Researcher: The target is a PaaI family thioesterase from Luteococcus, possibly just one domain of it, and the binder is a nanobody.

Target sequence: MGFNEHNGITVGDGPTVHMVADERVRNGSGSMHGGMFVALLDSAMGRAIRLRVGEGPVILTMQLSSTFLHKAHLGDELVATGEVVRLSRRTAFANGELVRASDGQVLAQAQGTFALRHLGGVGGGVDGSA

Starting nanobody: QVQLVESGGGLVQPGGSLRLSCAASGSDFPFDIVGWYRQAPGEQRESVASMSDDGSARYADSVKGRFTISRDNAKNTVALQMNSLKPEDTAVYYCHALHLRIRRSKAYWGQGTQVTVSS

Modelled complex:
């Protein structure tokens, strides 16, 4: 069981990632653990990049910065949306935004830098002399 | 402006079925997410089922296998087929829609329709 499946995180066909805040992710104050916000944002940004680049490259998070604005409560349906800001062959920059579906309130925002690793395309390594 | 209007609620015996429908009007269809929430007396409103623009659906654990959400973008409607109803399904059911726009996401609600499951 992978991380998303274990935590009830679902990925749509668009650049969105969904989750319902439940007991598995509750912190000691009765609200959702902030780390789960980051996981949703990272996945959504990665999804947005995947939609732009297709299934070829491996997408690796290099850096992610997030700002937590409001709590989520048990039962809230959460949706993270990713948006590609800039895309080059080896690097992608993206924004993410996490909202509560019921009222559209922004719970967290993120920006991130992602590496794109293109495997098996042109003779990997140095100059192809191998 | 967007309006959501529910229909199909009512009284039904345990084990029975109901089909809720929600008609949407306004210039912003299709929504990124449409869905159904419910609220029983003294409880918090909870998501029951939702569907993304791509047709993927999500359900609360308490209703999986019994409820089915569907949408018809041409008619701007969303429906909830509720089978094998139980007394604990008694609640006001609300149609819900969400437009996702970074910095400008907006949610819309219907007025609600009562579902009562009782002998």
């Amino acid at each position: 069981m992978g991380f998303n499946e274990h935590n009830g995180i679902t990925v749509g066909d668009g650049p969105t990632v969904h989750m319902v805040a439940d007991e598995r992710v509750r912190n000691g104050s009765g609200s959702m653990h902030g780390g789960m916000f980051v996981a949703l944002l990272d996945s959504a940004m990665g999804r947005a990049i995947r939609l732009r680049v297709g299934e070829g490259p491996v997408i690796l998070t290099m850096q992610l910065s997030s700002t937590f604005l409001h709590k989520a409560h048990l039962g809230d349906e959460l949706v993270a949306t990713g948006e590609v800001v800039r895309l080059s062959r080896r690097t992608a920059f993206a924004n993410g935004e996490l909202v509560r579906a019921s009222d559209g309130q922004v719970l967290a925002q993120a920006q991130g830098t992602f590496a794109l690793r293109h495997l098996g395309g042109v003779g990997g390594g140095v100059d192809g002399s191998a | 402006q967007v309006q959501l209007v529910e229909s199909g609620g009512g009284l039904v015996q345990p084990g029975g079925s109901l089909r809720l429908s929600c008609a949407a009007s306004g210039s912003d269809f299709p929504f990124d997410i449409v869905g159904w929430y419910r609220q029983a007396p003294g409880e918090q409103r909870e998501s029951v089922a939702s569907m993304s623009d791509d047709g993927s659906a999500r359900y609360a654990d308490s209703v999986k296998g019994r409820f089915t959400i569907s949408r018809d973008n041409a008619k701007n409607t969303v429906a909830l087929q509720m089978n094998s109803l139980k007394p604990e399904d008694t609640a006001v059911y609300y149609c819900h829609a969400l437009h996702l726009r970074i910095r400008r996401s907006k949610a819309y609600w219907g007025q609600g329709t009562q579902v009562t499951v009782s002998s």

How do they sit together?

Modeller: Every structure and binding outcome here is a prediction, with no affinity measurement behind it. Numbering is sequential along each chain, not by an antibody scheme. The nanobody covers several target strands and neighbouring loops. CDR1 lies against target His18 and Val79, while CDR2 reaches Thr10, Asp13, His18 and Glu77. CDR3 stretches from target Val79, Glu83 and Glu97 to the Ala101–Asp103 loop, and the framework helps at Glu77 and Ser102.

Researcher: The first round mutates the binder's CDR2, where Asp53 has no steady target contact. What does Asp53→Lys do?

Modeller: It gives a better predicted binder, which becomes the reference. Lys53 rests against target Asp13, and replacing a negative charge with a positive one probably suits that acidic neighbour, though no salt bridge appears. Binder Ile102 also gains target Thr81, while binder Ser47 and Asp54 lose hydrogen bonds.

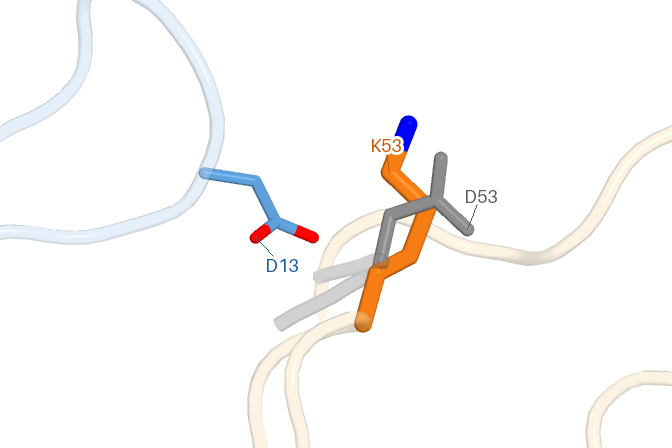
Asp53→Lys beside target Asp13, with the old side chain gray, the new one orange and target residues blue. Throughout, dashed lines are the polar contacts of just the one model drawn; some don't hold up in repeat predictions, and the text doesn't count them.

Researcher: What about Leu98→Ile + Arg103→Tyr in CDR3? Leu98 touches target Ala101, and Arg103's backbone hydrogen-bonds to target Glu97.

Modeller: The pair is predicted to be deleterious and is dropped. Both contacts survive, although binder Arg58 loses a salt bridge to target Glu77. Isoleucine's branching near the backbone may fit less well, but the mutations can't be separated.

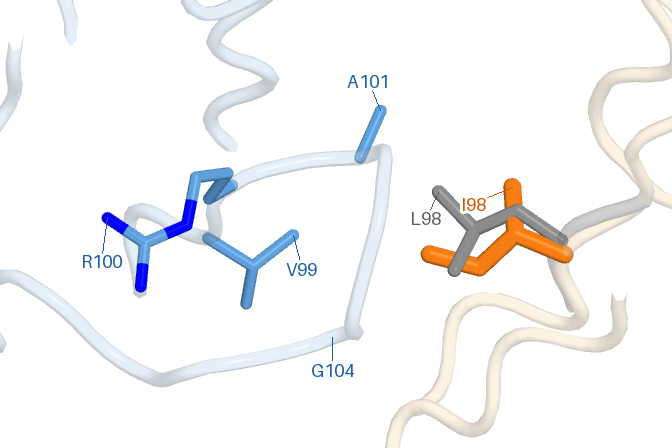
Leu98→Ile with target Val99, Arg100, Ala101 and Gly104.

Researcher: And Ser52→Thr + Leu100→Ala? Ser52 in CDR2 now only grazes target Gly12, Asp13 and His18, and Leu100 in CDR3 leans on target Val79.

Modeller: This is a better predicted binder, so both mutations join Lys53 in the reference. Thr52 settles against His18, while Ala100 merely brushes Val79 and Thr81. Binder Leu98 now reaches Val79, and binder Arg58 shifts to target Val20, losing its Glu77 salt bridge. Threonine's extra methyl or the room left by alanine could be responsible.

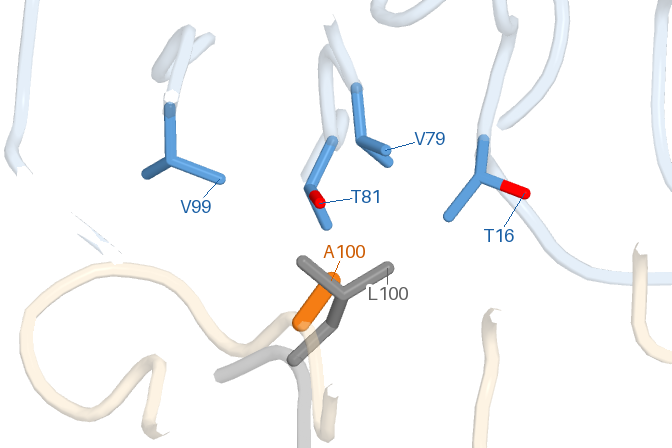
Leu100→Ala with target Thr16, Val79, Thr81 and Val99.

Researcher: Ile33 in CDR1 lies against target His18, Glu77 and Val79. Binder Arg103 has a salt bridge to target Glu83 as well as its backbone bond. How does Ile33→Asn + Arg103→Val fare?

Modeller: It is a poorer predicted binder. Asn33 hydrogen-bonds to His18 and Glu77 but leaves Val79, and Val103 keeps only the backbone bond. The new polar bonds may not repay the cost of stripping water from an amide, though either mutation could contribute.

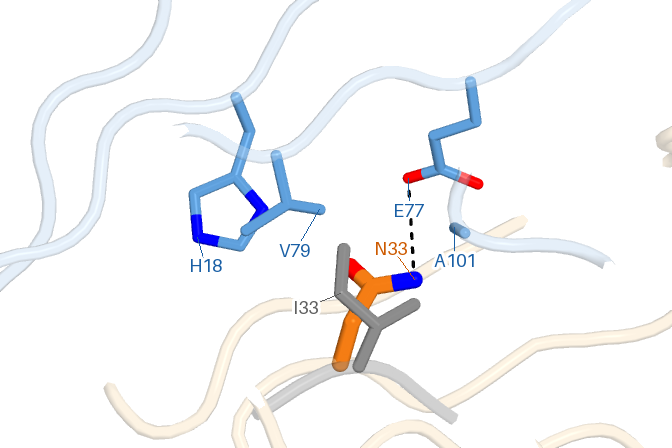
Ile33→Asn with target His18, Glu77, Val79 and Ala101.

Researcher: Arg58 in CDR2 rests on target Val20. What happens with Arg58→Ser?

Modeller: The change is predicted to be neutral, and the reference keeps arginine. Ser58 only skims target His18, so the long side chain's contact with Val20 seems to add little.

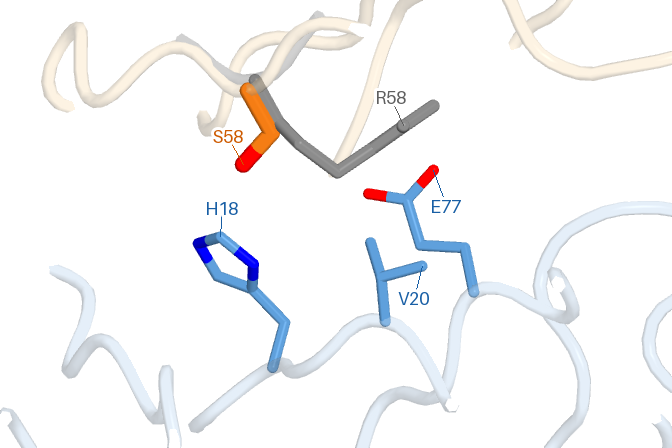
Arg58→Ser with target His18, Val20 and Glu77.

Researcher: Ala107 in CDR3 sits against target Asp103. What about Ala107→Leu?

Modeller: That makes a poorer predicted binder. Leu107 still meets Asp103, but binder His96 and Trp109 lose their packing against target Ser102, and Trp109's hydrogen bond goes too. The larger side chain probably props the nanobody away from this loop.

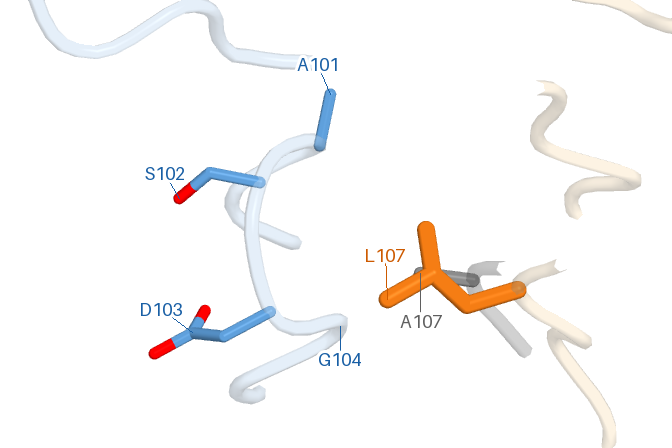
Ala107→Leu with target Ala101, Ser102, Asp103 and Gly104.

Researcher: His96 in CDR3 touches target Ala101 and Ser102 and hydrogen-bonds to Ala101's backbone. What does His96→Phe do?

Modeller: It is predicted to be deleterious. Phe96 keeps contact with Ala101 but loses Ser102 and the hydrogen bond, even as binder Arg58 regains its salt bridge. A bulky, nonpolar ring may be awkward beside the loop's polar backbone.

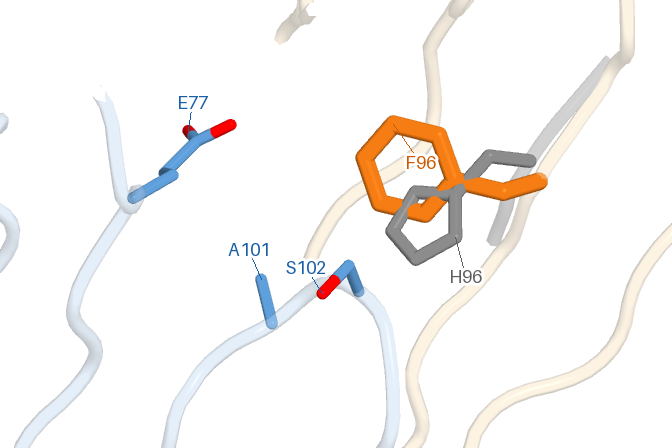
His96→Phe with target Glu77, Ala101 and Ser102.

Researcher: Ile102 in CDR3 spans target Thr81 to Glu83 and Asn95 to Glu97. How about Ile102→Leu?

Modeller: Predicted binding is about the same, so isoleucine stays. Leu102 covers the same patch apart from Gly96. Target Gly82 and Gly96 have no side chains, which probably leaves a shallow hollow that either hydrophobic shape can occupy.

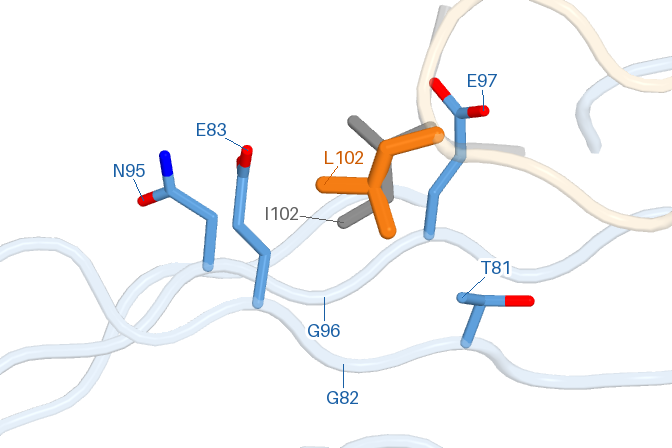
Ile102→Leu with target Thr81, Gly82, Glu83, Asn95, Gly96 and Glu97.

Researcher: And Leu98→Phe, where the binder's leucine contacts target Val79 and Ala101?

Modeller: It is predicted to be neutral and isn't kept. The ring holds both contacts and adds target Val99, but binder Trp109 loses packing with target Ser102, and binder Asp54 with target Gly12. This nonpolar patch apparently accepts extra bulk without rewarding it.

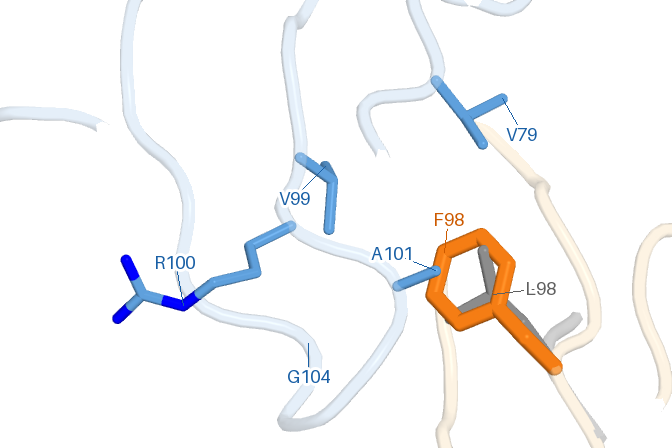
Leu98→Phe with target Val79, Val99, Arg100, Ala101 and Gly104.

Researcher: Next is Ile102→Asn + Ser105→Lys in CDR3. Ile102 covers the patch around target Gly82 and Gly96, and Ser105 touches target Val99.

Modeller: The result is a poorer predicted binder. Lys105 forms a salt bridge with target Glu97 and reaches Val99, Gly104 and Val106, but Asn102 has no steady contact. Binder Arg103 loses its backbone bond, and binder Tyr37 and His96 lose packing against target Ser102. The new polar contacts, including some at target Glu77, seemingly can't offset these losses.

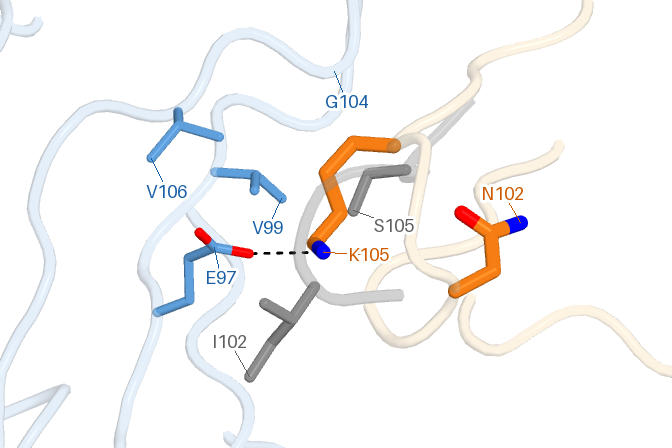
Ile102→Asn + Ser105→Lys with target Glu97, Val99, Gly104 and Val106, the old binder overlaid on the new pose.

Researcher: What about Leu98→Ala + Ile102→Leu? Those binder residues cover target Val79 and Ala101, and the glycine patch, respectively.

Modeller: This is a far poorer predicted binder, with no reliable binding arrangement from which to read contacts. Ile102→Leu alone is neutral on this same reference, which points to Leu98→Ala. Alanine is probably too short to cover the nonpolar surface.

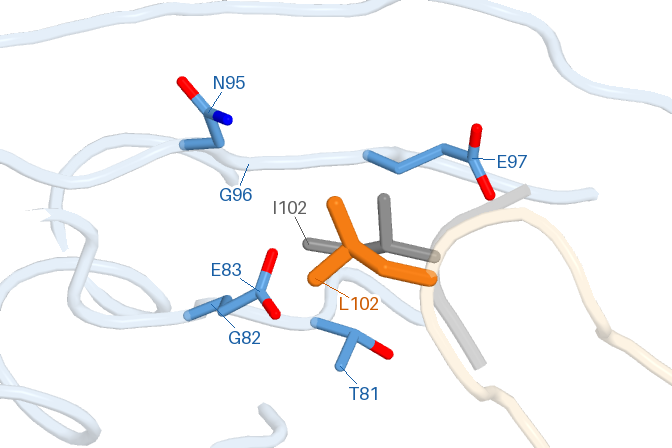
Ile102→Leu with target Thr81, Gly82, Glu83, Asn95, Gly96 and Glu97.

Researcher: Asp32 in CDR1 just brushes target Thr16, and binder Arg103 bonds to target Glu83 and Glu97. What does Asp32→Asn + Arg103→Gly do?

Modeller: Together they are predicted to be neutral, leaving the reference unchanged. Asn32 lightly touches Thr16 and His18. Gly103 gives up the Glu83 salt bridge but keeps the backbone bond to Glu97. Arginine's side chain looks dispensable, unless Asn32 compensates.

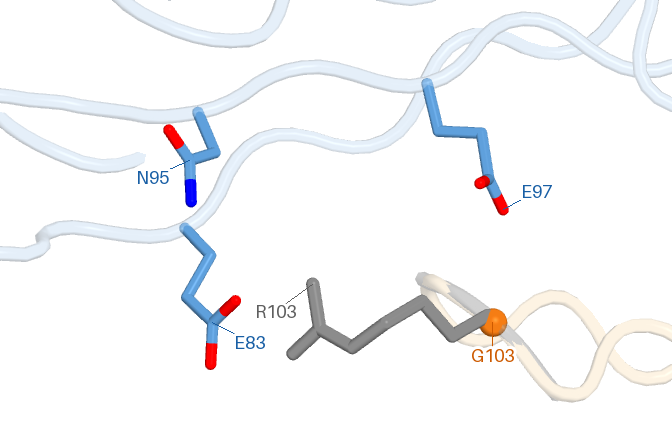
Arg103→Gly with target Glu83, Asn95 and Glu97.

Researcher: And Pro30→Ile + Ile33→Leu in CDR1? Pro30 has no steady target contact, while Ile33 meets target His18, Glu77 and Val79.

Modeller: The pair is predicted to be beneficial and enters the reference. Ile30 makes no steady contact either, and Leu33 retains only His18. Target Glu77, however, gains a hydrogen bond from binder Ser47 and a salt bridge from binder Arg58. Leucine may leave room for these polar partners, or removing proline may relax the loop.

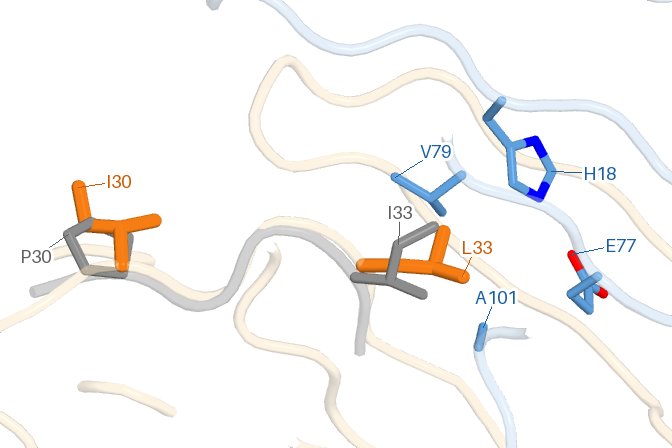
Ile33→Leu and Pro30→Ile with target His18, Glu77, Val79 and Ala101.

Researcher: Asp54 in CDR2 touches target Gly12 and the like-charged Asp13, and binder Ile102 still covers its patch. How does Asp54→Thr + Ile102→Asn fare?

Modeller: It is predicted to be strongly deleterious. Thr54 removes the like-charge pairing but keeps only Asp13, and binder Ser47 loses its bond to target Glu77. Asn102 hydrogen-bonds to target Thr81's backbone and touches Glu83, yet abandons Asn95 to Glu97. Lost hydrophobic coverage is plausible again, although asparagine is not tested alone.

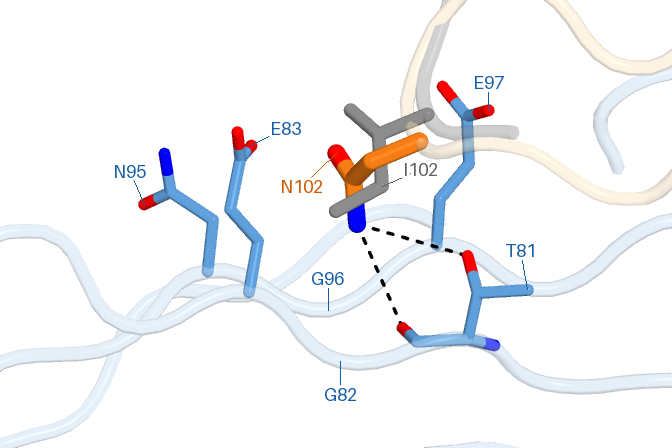
Ile102→Asn with target Thr81, Gly82, Glu83, Asn95, Gly96 and Glu97.

Researcher: What about Leu33→Gly + Ile102→Leu, with binder Leu33 against target His18 and Ile102 across the same patch?

Modeller: That is a poorer predicted binder. Leu102 covers much the same ground, but Gly33 has no steady contact, and binder Asp54 slips off target Gly12. Since Ile102→Leu is neutral on an earlier reference, removing the side chain beside His18 is the likelier cause.

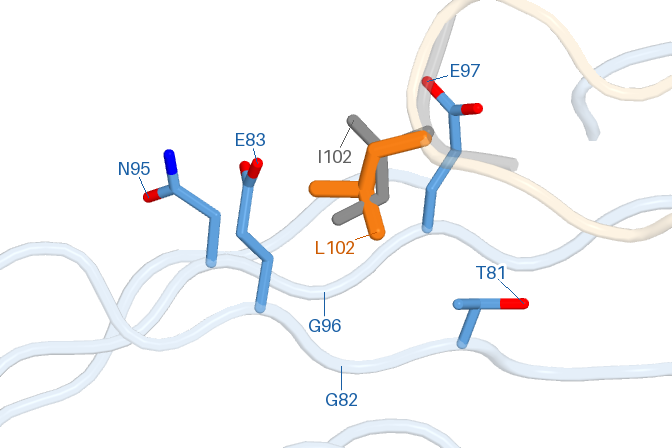
Ile102→Leu with target Thr81, Gly82, Glu83, Asn95, Gly96 and Glu97.

Researcher: Ser56 in CDR2 grazes target Thr10. What does Ser56→Asn do?

Modeller: It is predicted to be neutral, so serine stays. Asn56 makes fuller contact with Thr10, but a touch at this outlying loop seems to count for little.

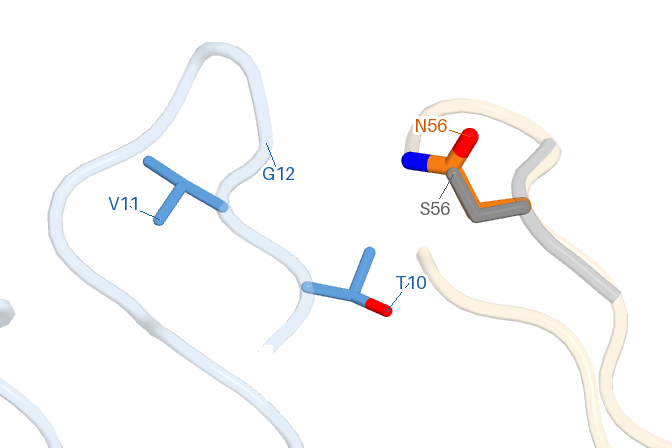
Ser56→Asn with target Thr10, Val11 and Gly12.

Researcher: And Ala107→Gly, where the binder's alanine meets target Asp103?

Modeller: A poorer predicted binder results. Gly107 loses Asp103 and only brushes target Ala101, and it may also loosen CDR3. With leucine deleterious too, the space seems sized for a methyl group.

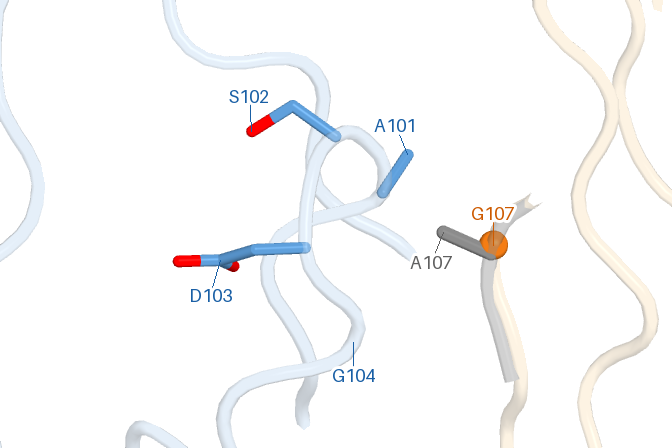
Ala107→Gly with target Ala101, Ser102, Asp103 and Gly104.

Researcher: What about Asp54→Ser + His96→Thr? Binder Asp54 lies by target Gly12 and Asp13, while His96 touches target Ala101 and Ser102 and bonds to Ala101's backbone.

Modeller: The combination is predicted to be neutral and isn't adopted. Ser54 keeps Asp13 without the like charge, binder Lys53 touches Asp13 too, and Thr96 has no steady contact. Relieved repulsion might offset losing histidine. Alternatively, histidine's bond matters little, and phenylalanine's problem is its bulk.

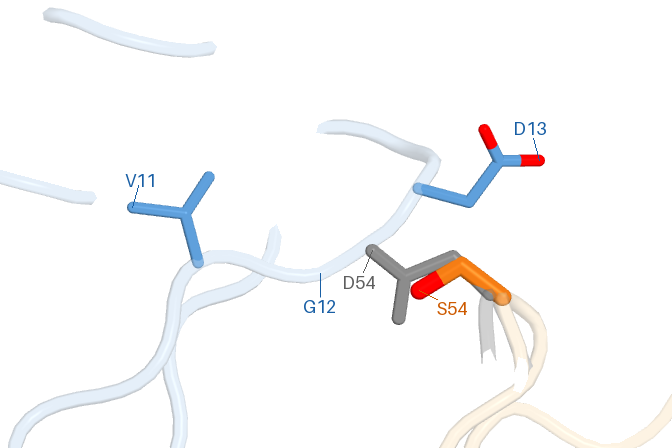
Asp54→Ser with target Val11, Gly12 and Asp13.

Researcher: Which design comes out best overall?

Modeller: The one carrying Pro30→Ile + Ile33→Leu + Ser52→Thr + Asp53→Lys + Leu100→Ala. It is a far better predicted binder than the start, with a confidently modelled interface.

Final nanobody: QVQLVESGGGLVQPGGSLRLSCAASGSDFIFDLVGWYRQAPGEQRESVASMTKDGSARYADSVKGRFTISRDNAKNTVALQMNSLKPEDTAVYYCHALHARIRRSKAYWGQGTQVTVSS

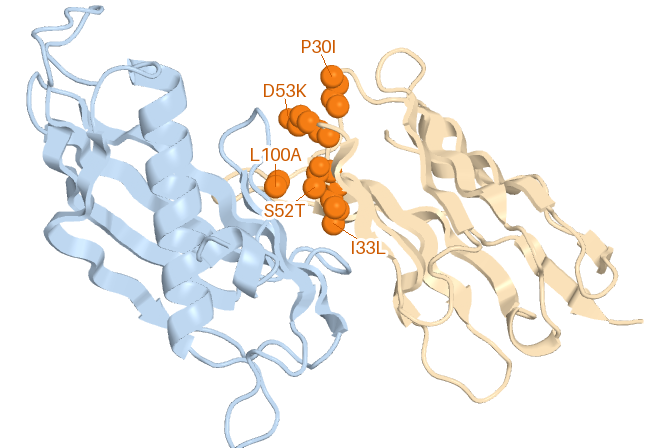
The whole final complex, with the target pale blue, the binder pale orange and side chains that differ from the start as orange spheres.

Researcher: So what does this target want from a binder?

Modeller: The predictions favor hydrophobic side chains over its strands. That means leucine or phenylalanine at binder position 98 against target Val79 and Ala101, isoleucine or leucine at 102 over the glycine patch, and leucine at 33 beside target His18. Binder Thr52 and Ala100 suit this surface as a pair.

Around the acidic residues, they favor polar or positive partners: binder Lys53 near target Asp13, and binder Ser47, Ser50 and Arg58 around target Glu77, although the arginine's bridge comes and goes. Binder position 103 bonds to target Glu97 through its backbone. The target's Ala101–Asp103 loop suits a close fit, with binder Ala107 flanked by His96 and Trp109.

The predictions argue against shrinking or enlarging binder Ala107, putting phenylalanine at 96, or cutting back the side chains at 33 and 98. Designs with asparagine at 33 or 102 also fare worse, even when they gain hydrogen bonds, though those come only from paired mutations.